# Binder variants against a DUF2513 domain-containing protein

The target is a DUF2513 domain-containing protein from Aliivibrio fischeri.

Target sequence: MKGVTVKREIELVRDILFSIEKTDDIKSINTYPLDIVNKHVDLLIEGGFVIKNNYGFDSVFLIDYRLTWNGHEFLDAIRQNEVWSTIKTEFKDASISTIFKVGKELVEGITKKKLEKYIGFES

Starting binder sequence: SKEEVERLKRELLRILLKGGKKAKKEAAKVLKKLAKAGMPTEFFKLIVEYAVEHGFPEAVRKLVRIAKILQGEEEAKKVKEKIEKQAEEVRNQ

This is the structural model for those sequences.
């Protein structure tokens, strides 16, 4: 029996995080098929970056999303253009969890002026 | 122990410069010791793993590209020069 693999689109991950932060939904994302967007949202939920909320009122169901603490930290890291550019070019094939950890390290290195520590050249 | 961390970094550089069949296993052992000293970041581990898989010169090029994005061309040149100097010092020991 063959498993189904969903390829990650790192650009879409960023778009989803921005959309949820701004509007609590994914409606503004129209550059990908909805099923692909939903699969990436599922990956972000599995990773602990997004929470899906279902509201039920007399058989009416509403869906919105929220960023978790880690979801906000992830978005904050990739909001910095230099960090995002590094991830896109040098780490695009890494897992979402790995990209999150590297992104945080790069932001901390830049912010605290200790980038050499995080890239291995501290003496 | 700052001195121990620097010794382990030099040992790691020696392993990466030599390469070969045992490089992956030997590098993993040194990374484990550096972890006890609080040193290896996720970034550093990924660069070392890249060096083991693709060779030391390719890892240097990757690191220089990253430095250029994060810090600009002048700082990337300094990173390259520092790595090349450290590599030459290790080769001469």
């Amino acid at each position: 029996m063959k498993g189904v693999t969903v390829k990650r689109e790192i650009e879409l991950v960023r778009d989803i995080l921005f959309s949820i932060e701004k509007t609590d939904d994914i409606k503004s994302i129209n550059t990908y098929p909805l099923d692909i967007v939903n699969k990436h949202v599922d990956l972000l939920i599995e990773g602990g970056f997004v929470i899906k909320n279902n509201y039920g009122f007399d058989s009416v169901f509403l869906i919105d999303y929220r960023l978790t603490w880690n979801g906000h930290e992830f978005l904050d890291a990739i909001r910095q253009n230099e960090v995002w550019s590094t991830i896109k070019t040098e780490f695009k094939d890494a897992s979402i969890s790995t990209i999150f950890k590297v992104g945080k390290e790069l932001v901390e290195g830049i912010t605290k002026k200790k980038l050499e520590k995080y890239i291995g050249f501290e003496s | 122990s700052k001195e121990e961390v620097e010794r382990l970094k030099r040992e790691l550089l020696r392993i990466l410069l030599k390469g070969g069949k045992k490089a992956k296993k030997e590098a993993a052992k040194v990374l484990k010791k550096l972890a006890k000293a609080g040193m290896p970041t996720e970034f550093f581990k990924l660069i070392v793993e890249y060096a083991v898989e693709h060779g030391f010169p390719e890892a240097v090029r990757k690191l220089v590209r990253i430095a250029k994005i994060l810090q600009g061309e002048e700082e990337a040149k300094k990173v390259k020069e520092k790595i090349e100097k450290q590599a030459e010092e290790v080769r001469n020991q």

Every structure and binding outcome here is a computed prediction, and nothing has been measured.

## Helices 1, 3 and 4 of the binder

I'd call Glu6→Asp + Leu70→Ala a heavy loser for predicted binding against the starting design, our first baseline. Binder Glu6 only grazes target Glu122, while Leu70, on helix 4, rests against target Glu82 and Leu115. The variant has no reliable pose. Alanine may leave a hole where leucine sat, though either replacement could be responsible.

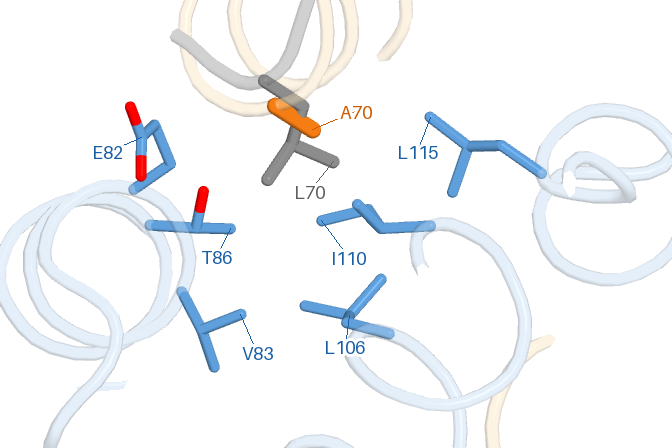
Leu70→Ala, overlaid on the earlier pose near target Glu82 and Leu115, with the old side chain gray, the new one orange and target residues blue. Each close-up shows one of several predicted models, with close polar atoms joined by dashes; a bond that most other predictions lack is treated as absent in the text.

Should Lys2→Ile + Leu46→Phe be adopted, the target is expected to be held more tightly. On binder helix 3, Leu46 lies against target Phe91 and Thr98; phenylalanine keeps Phe91 and trades Thr98 for Ala94. Binder position 2 goes from no steady contact to brushing target Glu122. Pairing two aromatic rings plausibly helps, although the replacements are not tested apart. Both enter the baseline.

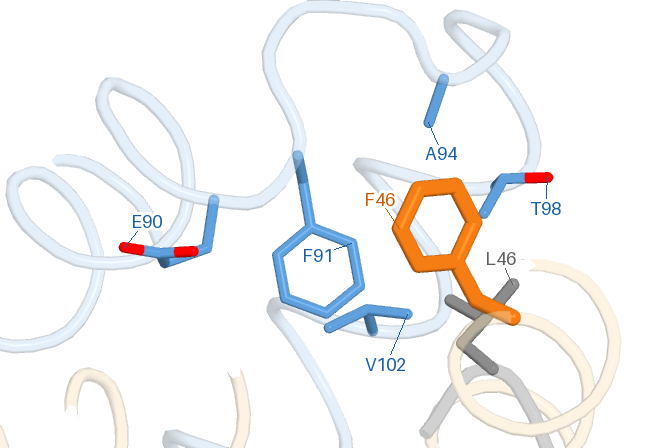
Leu46→Phe beside target Phe91, Ala94 and Thr98.

Lys9→Arg + Val79→Gly is predicted to weaken binding sharply. Binder Lys9 hydrogen-bonds to the backbone of target Gly120, and Val79 has no steady contact. No dependable pose emerges for the variant. Glycine favors helices poorly, so it may loosen binder helix 5.

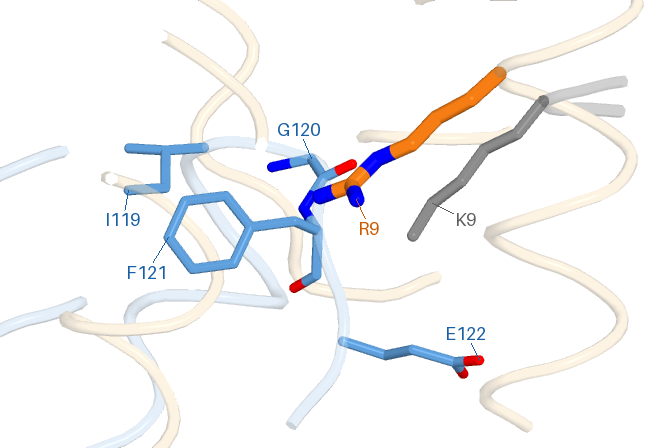
Lys9→Arg, overlaid on the earlier pose near target Gly120 and Phe121.

Against the target, the Lys9→Arg + Lys82→His variant performs worse than the baseline in prediction. Binder Arg9 touches target Gly120 without lysine's hydrogen bond. Binder position 82, formerly just grazing target Glu122, takes up a bond to the Gly120 backbone and contacts Phe121, while binder Glu6 loses Glu122. The milder loss with the same arginine suggests that Gly79 accounts for much of the previous variant's trouble.

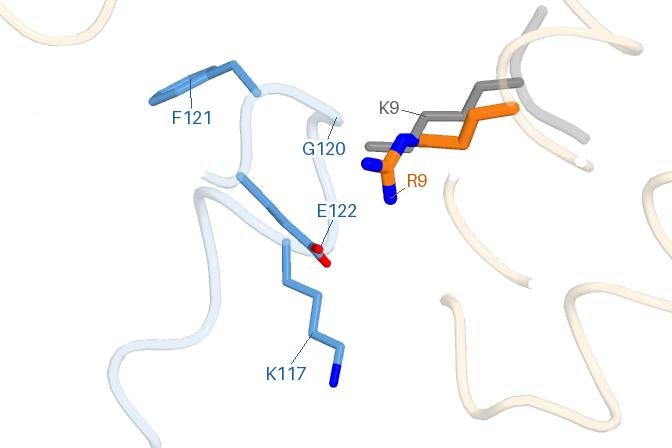
Lys9→Arg beside target Gly120, Phe121 and Glu122.

## Helix 4 and the loop before helix 3

I'd call Leu63→Ile + Leu70→Tyr a loser for predicted binding, by a wide margin. Binder Ile63 sits more firmly on target Ile119 than leucine does, and Tyr70 adds target Leu106 and Ile110 to the existing Glu82 and Leu115. The added contacts do not explain the loss. A polar hydroxyl among nonpolar side chains, or β-branched isoleucine within a helix, may carry a cost.

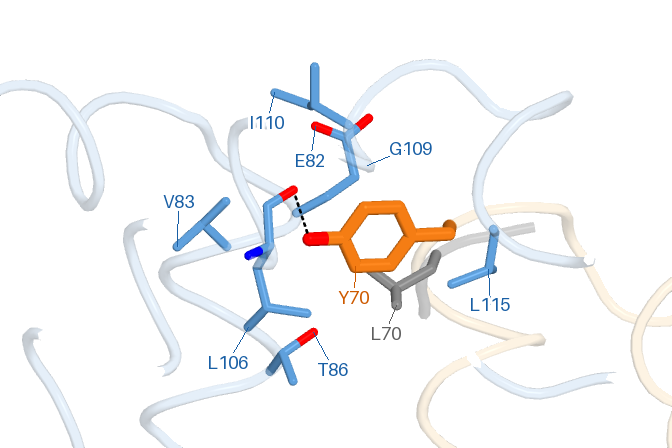
Leu70→Tyr among target Glu82, Leu106, Ile110 and Leu115.

Should Met39→Tyr + Pro40→Asp be adopted, the modelled hold on the target will be far weaker. In this binder loop, Met39 has no steady contact, but Pro40 nestles against target Glu105 and Tyr118. The variant finds no convincing pose. Aspartate removes proline's rigidity and could put a negative charge near Glu105.

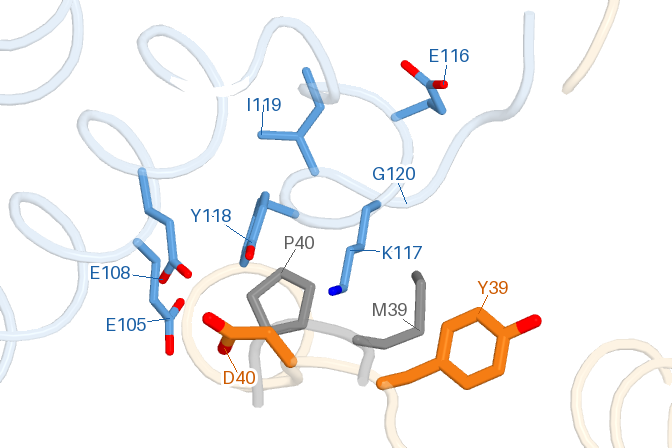
Pro40→Asp + Met39→Tyr, overlaid on the earlier pose near target Glu105 and Tyr118.

Lys62→Asn + Leu63→Tyr greatly weakens computed binding. Binder Lys62 forms a salt bridge and a backbone hydrogen bond with target Glu90, and Leu63 lightly touches target Ile119. The variant's placement is uncertain. Asparagine may be too short to engage Glu90, and tyrosine too bulky for position 63.

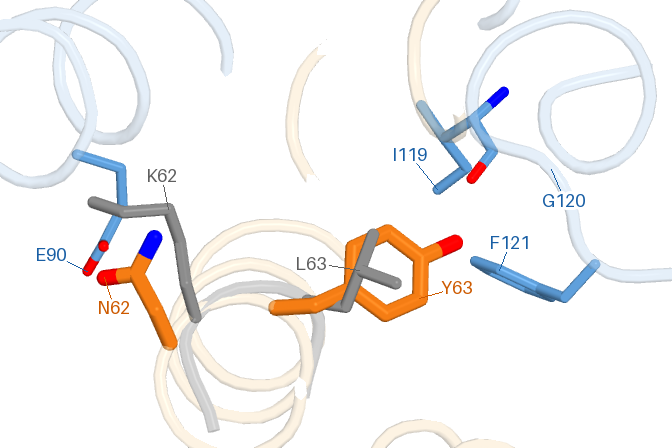
Leu63→Tyr + Lys62→Asn, overlaid on the earlier pose near target Glu90 and Ile119.

Against the target, the Phe46→Trp + Leu70→Phe variant is predicted to perform far worse than the baseline. Binder Trp46 keeps target Phe91 but swaps Ala94 for Thr98. Phe70 leaves target Glu82 and Leu115 for Val83, Leu106 and Ile110. Binder Pro40 and Glu6 also lose their contacts, suggesting that the two enlarged side chains shift how the binder sits.

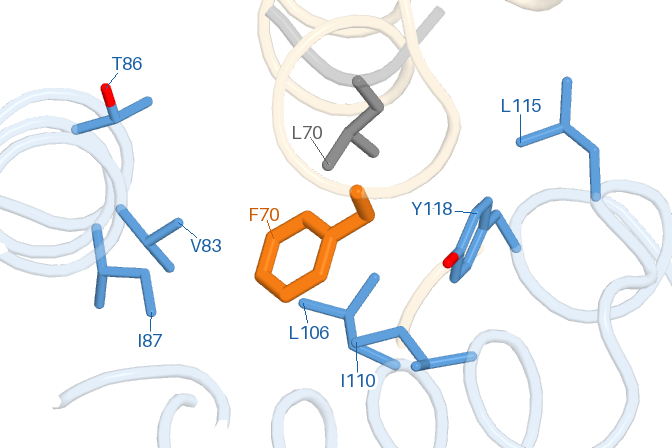
Leu70→Phe among target Val83, Leu106, Ile110 and Leu115.

I'd call Met39→Arg + Ile69→Pro a predicted loser for binding the target. Binder position 39 has no steady contact either way. Ile69 leans on target Glu82 and Ser85, whereas proline only skims Glu82 and Thr86. Binder Thr41 takes over target Glu105 and Tyr118 from Pro40. Proline lacks a backbone hydrogen-bond donor and probably distorts helix 4.

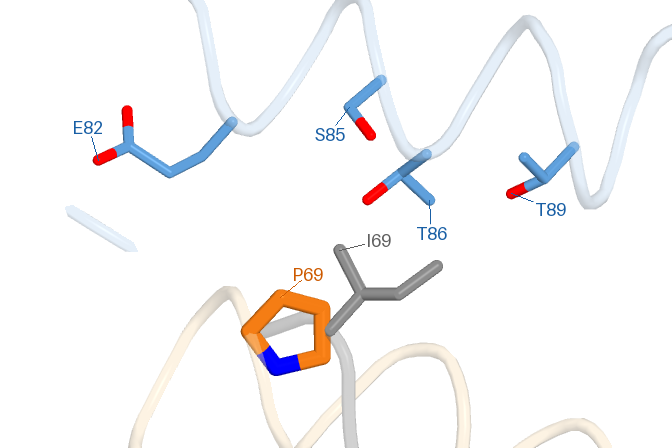
Ile69→Pro beside target Glu82, Ser85 and Thr86.

Should Lys62→His + Arg65→His be adopted, the target is expected to be held much more weakly. Both original binder residues form salt bridges with target Glu90, and without them no trustworthy pose appears. Histidine is shorter and mostly uncharged at neutral pH, so the pair likely leaves Glu90 without a positive partner.

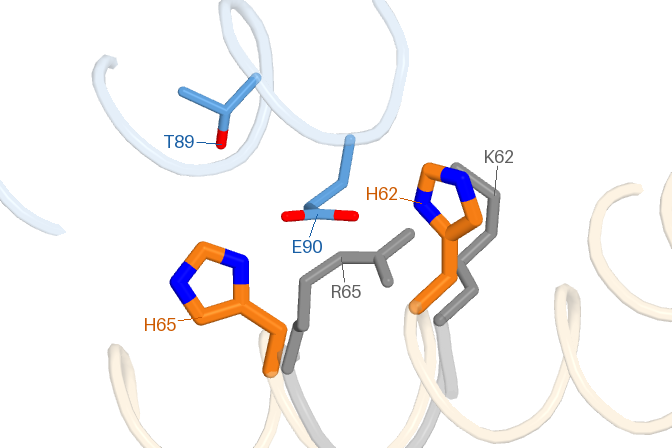
Lys62→His + Arg65→His near target Thr89 and Glu90.

Ala67→Glu + Gln71→Ile weakens predicted binding. Binder position 71 contacts target Leu115 with either side chain, while position 67 goes from no steady contact to grazing target Ile119. Binder Pro40 again cedes its contacts to Thr41. A carboxylate beside nonpolar Ile119 seems a poor match, and isoleucine lacks glutamine's ability to make side-chain hydrogen bonds.

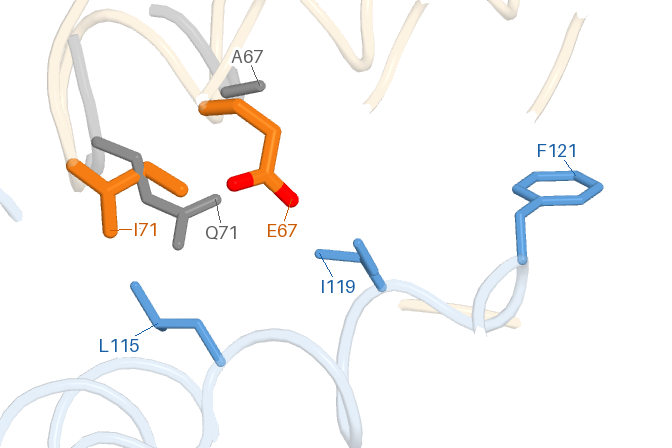
Gln71→Ile + Ala67→Glu near target Leu115, Ile119 and Phe121.

## The target's tail and the patch around Phe91

Against the target, the Lys9→Asn + Val79→Ile variant performs on par with the baseline in prediction. Binder Asn9 gives up the bond to target Gly120 and only brushes Phe121, Glu122 and Ser123, while binder Glu6 loses Glu122. Ile79 reaches target Ile119, where valine has no steady contact. The nonpolar gain may offset the losses. Neither replacement is carried forward.

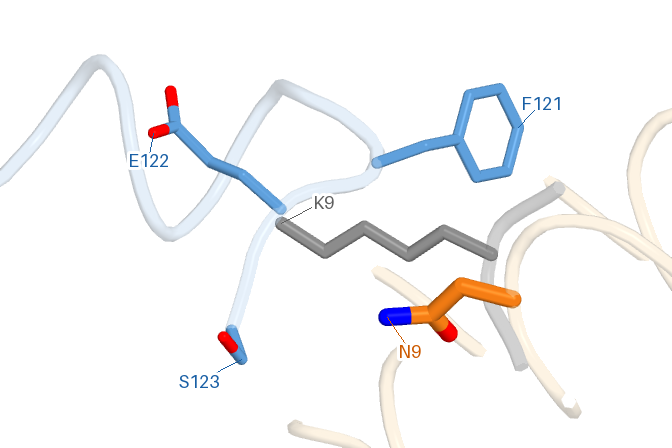
Lys9→Asn near target Phe121, Glu122 and Ser123, with the old binder overlaid on the new pose.

I'd call Phe46→Tyr + Lys62→Met a winner for predicted binding. Binder Tyr46 retains phenylalanine's contacts with target Phe91 and Ala94. Met62 gives up lysine's salt bridge and hydrogen bond to target Glu90 and instead lies against both Glu90 and Phe91. Position 62 evidently need not be charged, and fuller nonpolar cover of Phe91 may be worth more, though tyrosine's share is unknown. Both replacements join the baseline.

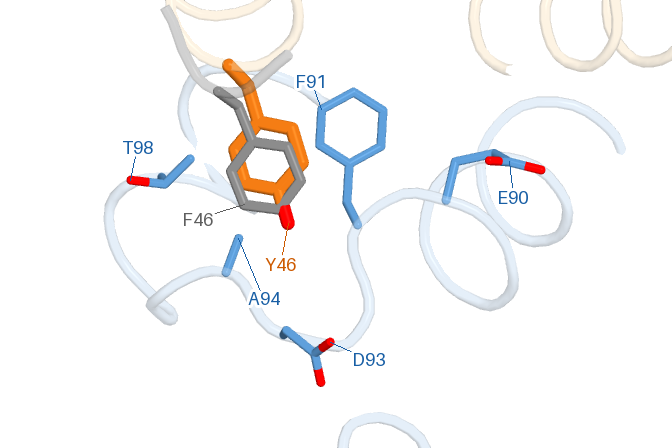
Phe46→Tyr beside target Phe91, Asp93 and Ala94.

Should Leu13→Val + Arg65→Gln be adopted, the computed grip on the target will be far weaker. Binder Leu13 rests on target Phe121, and Arg65 supplies the remaining salt bridge to target Glu90. The variant has no well-defined pose. Valine may fall short of Phe121, and, as with the two histidines, Glu90 is left without a positive partner.

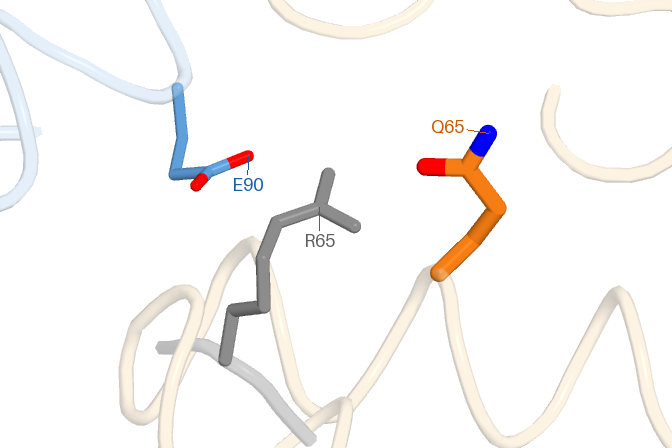
Arg65→Gln, overlaid on the earlier pose beside target Glu90.

## Helices 4 and 5 along the target's C-terminal region

Leu63→Met + Glu75→Asp is predicted to weaken binding severely. In the current baseline, binder Leu63 fits against target Leu115 and Ile119. Binder Glu75 touches target Lys114 and bonds to the backbone of Glu116, despite their like charges. The variant cannot be placed with confidence. Aspartate may not reach that backbone, and methionine may fit less snugly than leucine.

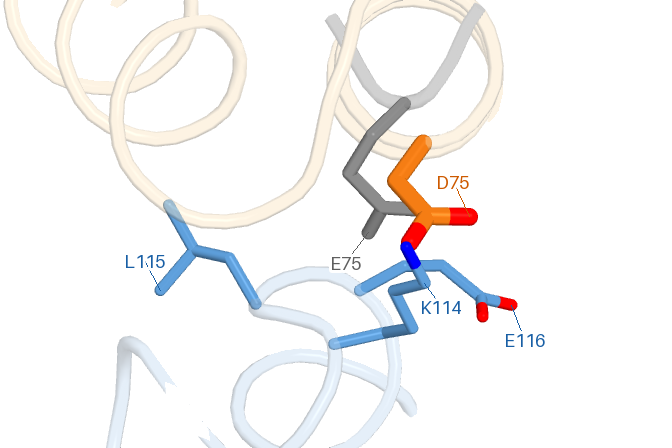
Glu75→Asp, overlaid on the earlier pose near target Lys114, Leu115 and Glu116.

Against the target, the Met39→Phe + Leu70→Ala variant performs far worse than the baseline in the model. Binder Met39 just grazes target Tyr118, and Leu70 sits against target Glu82. Both variants carrying Ala70 lack a reliable pose despite different companion replacements, which strengthens the suspicion that leucine's bulk matters.

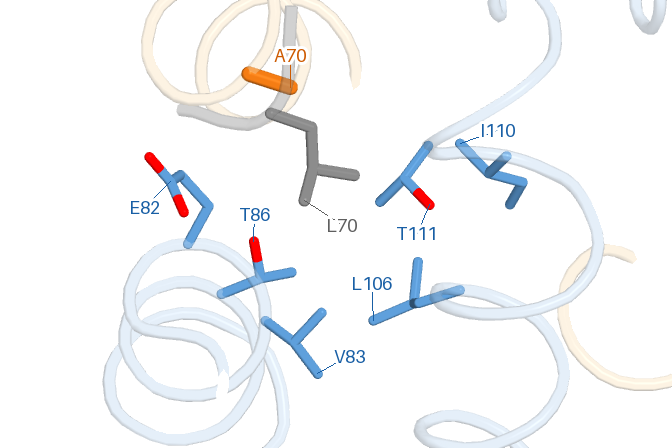
Leu70→Ala, overlaid on the earlier pose near target Glu82, Val83 and Ile110.

I'd call Gln71→Ala + Ile83→Val a loser for modelled binding. Binder Gln71 now hydrogen-bonds to the backbones of target Ile110, Lys113 and Leu115 and lies against Lys114 and Leu115. Binder Ile83 contacts target Ile119. Neither smaller residue keeps a steady contact, so the loss probably reflects missing polar anchoring, missing nonpolar packing or both.

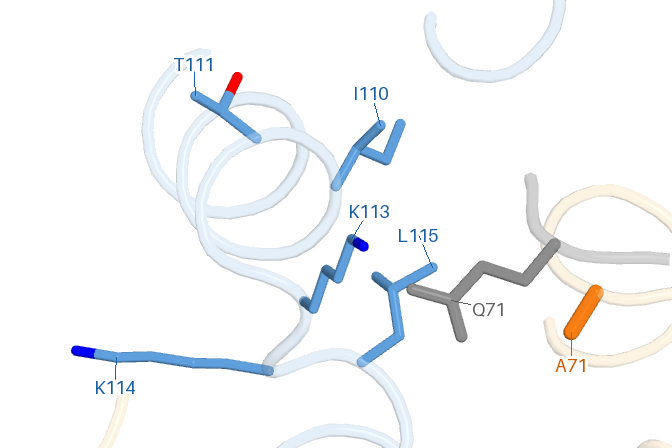
Gln71→Ala beside target Ile110, Lys113, Lys114 and Leu115.

Should Leu70→Phe + Gln86→Thr be adopted, the target is predicted to be held more weakly. Binder Phe70 keeps target Glu82 and adds Val83, Leu106 and Ile110, but binder Ile66 loses target Phe91. Binder Thr86 still touches target Phe121, without glutamine's bond to its backbone or contact with Gly120. A ring at position 70 again brings more contacts without a better result.

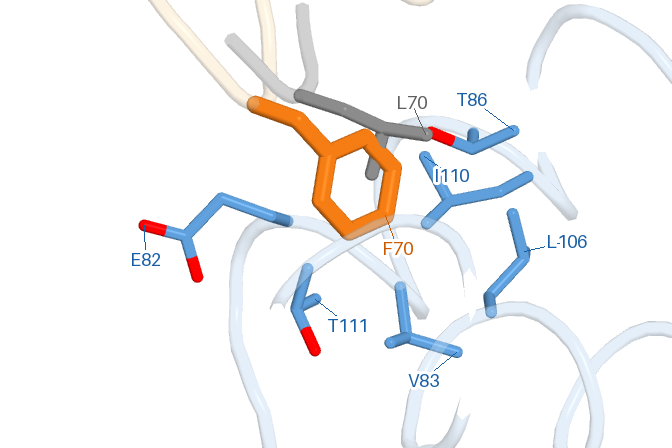
Leu70→Phe among target Glu82, Val83, Leu106 and Ile110.

Glu6→Ser + Lys82→Arg weakens computed binding. Binder Glu6 lies against target Phe121 and Glu122 and bonds to the latter's backbone; serine only brushes Glu122. Binder Arg82 preserves lysine's salt bridge with target Glu116 but loses Gly120. Binder Arg10 and Val79 also lose target Phe121 and Ile119, respectively, suggesting a looser hold on the tail.

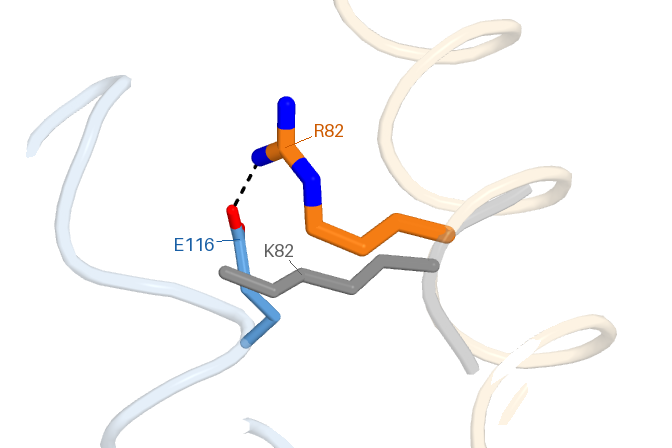
Lys82→Arg beside target Glu116, with the old binder overlaid on the new pose.

## The complete interface

The best design carries Lys2→Ile + Leu46→Tyr + Lys62→Met. It is predicted to bind far better than the start, with a confidently modelled interface.

Final binder sequence: SIEEVERLKRELLRILLKGGKKAKKEAAKVLKKLAKAGMPTEFFKYIVEYAVEHGFPEAVRMLVRIAKILQGEEEAKKVKEKIEKQAEEVRNQ

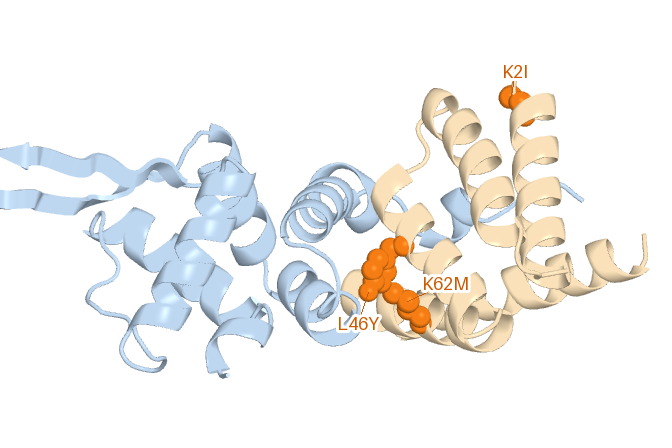
The whole final complex, with the target pale blue, the binder pale orange and side chains that differ from the start as orange spheres.

Because every variant pairs two replacements, preferences at single positions remain inferences. Around target Phe91, the predictions favor nonpolar cover: phenylalanine or tyrosine at binder position 46 and methionine at 62, alongside Phe43 and Ile66. They also favor keeping binder Arg65 as a positive partner for target Glu90.

Target Leu115 and Ile119 appear to suit aliphatic side chains, supplied by binder Leu63, Val79 and Ile83, with isoleucine tolerated at 79 alongside Asn9. Leucine remains the favored size at binder position 70. Binder Pro40 rests on target Tyr118 and Glu105, and the backbone of binder residues 41 to 43 hydrogen-bonds to that glutamate.

Along the target's C-terminal region, the predictions favor long polar side chains that reach its backbone: binder Glu6, Gln71, Glu75 and Gln86, with Lys9 apparently more negotiable. Binder Leu13 covers target Phe121, and Lys82 pairs with target Glu116.

The predictions argue against shortening these anchors, putting glycine or proline into the binder's interface helices, placing acids at binder positions 40 or 67, and adding bulky rings at 63 or 70, even where a ring touches more of the target.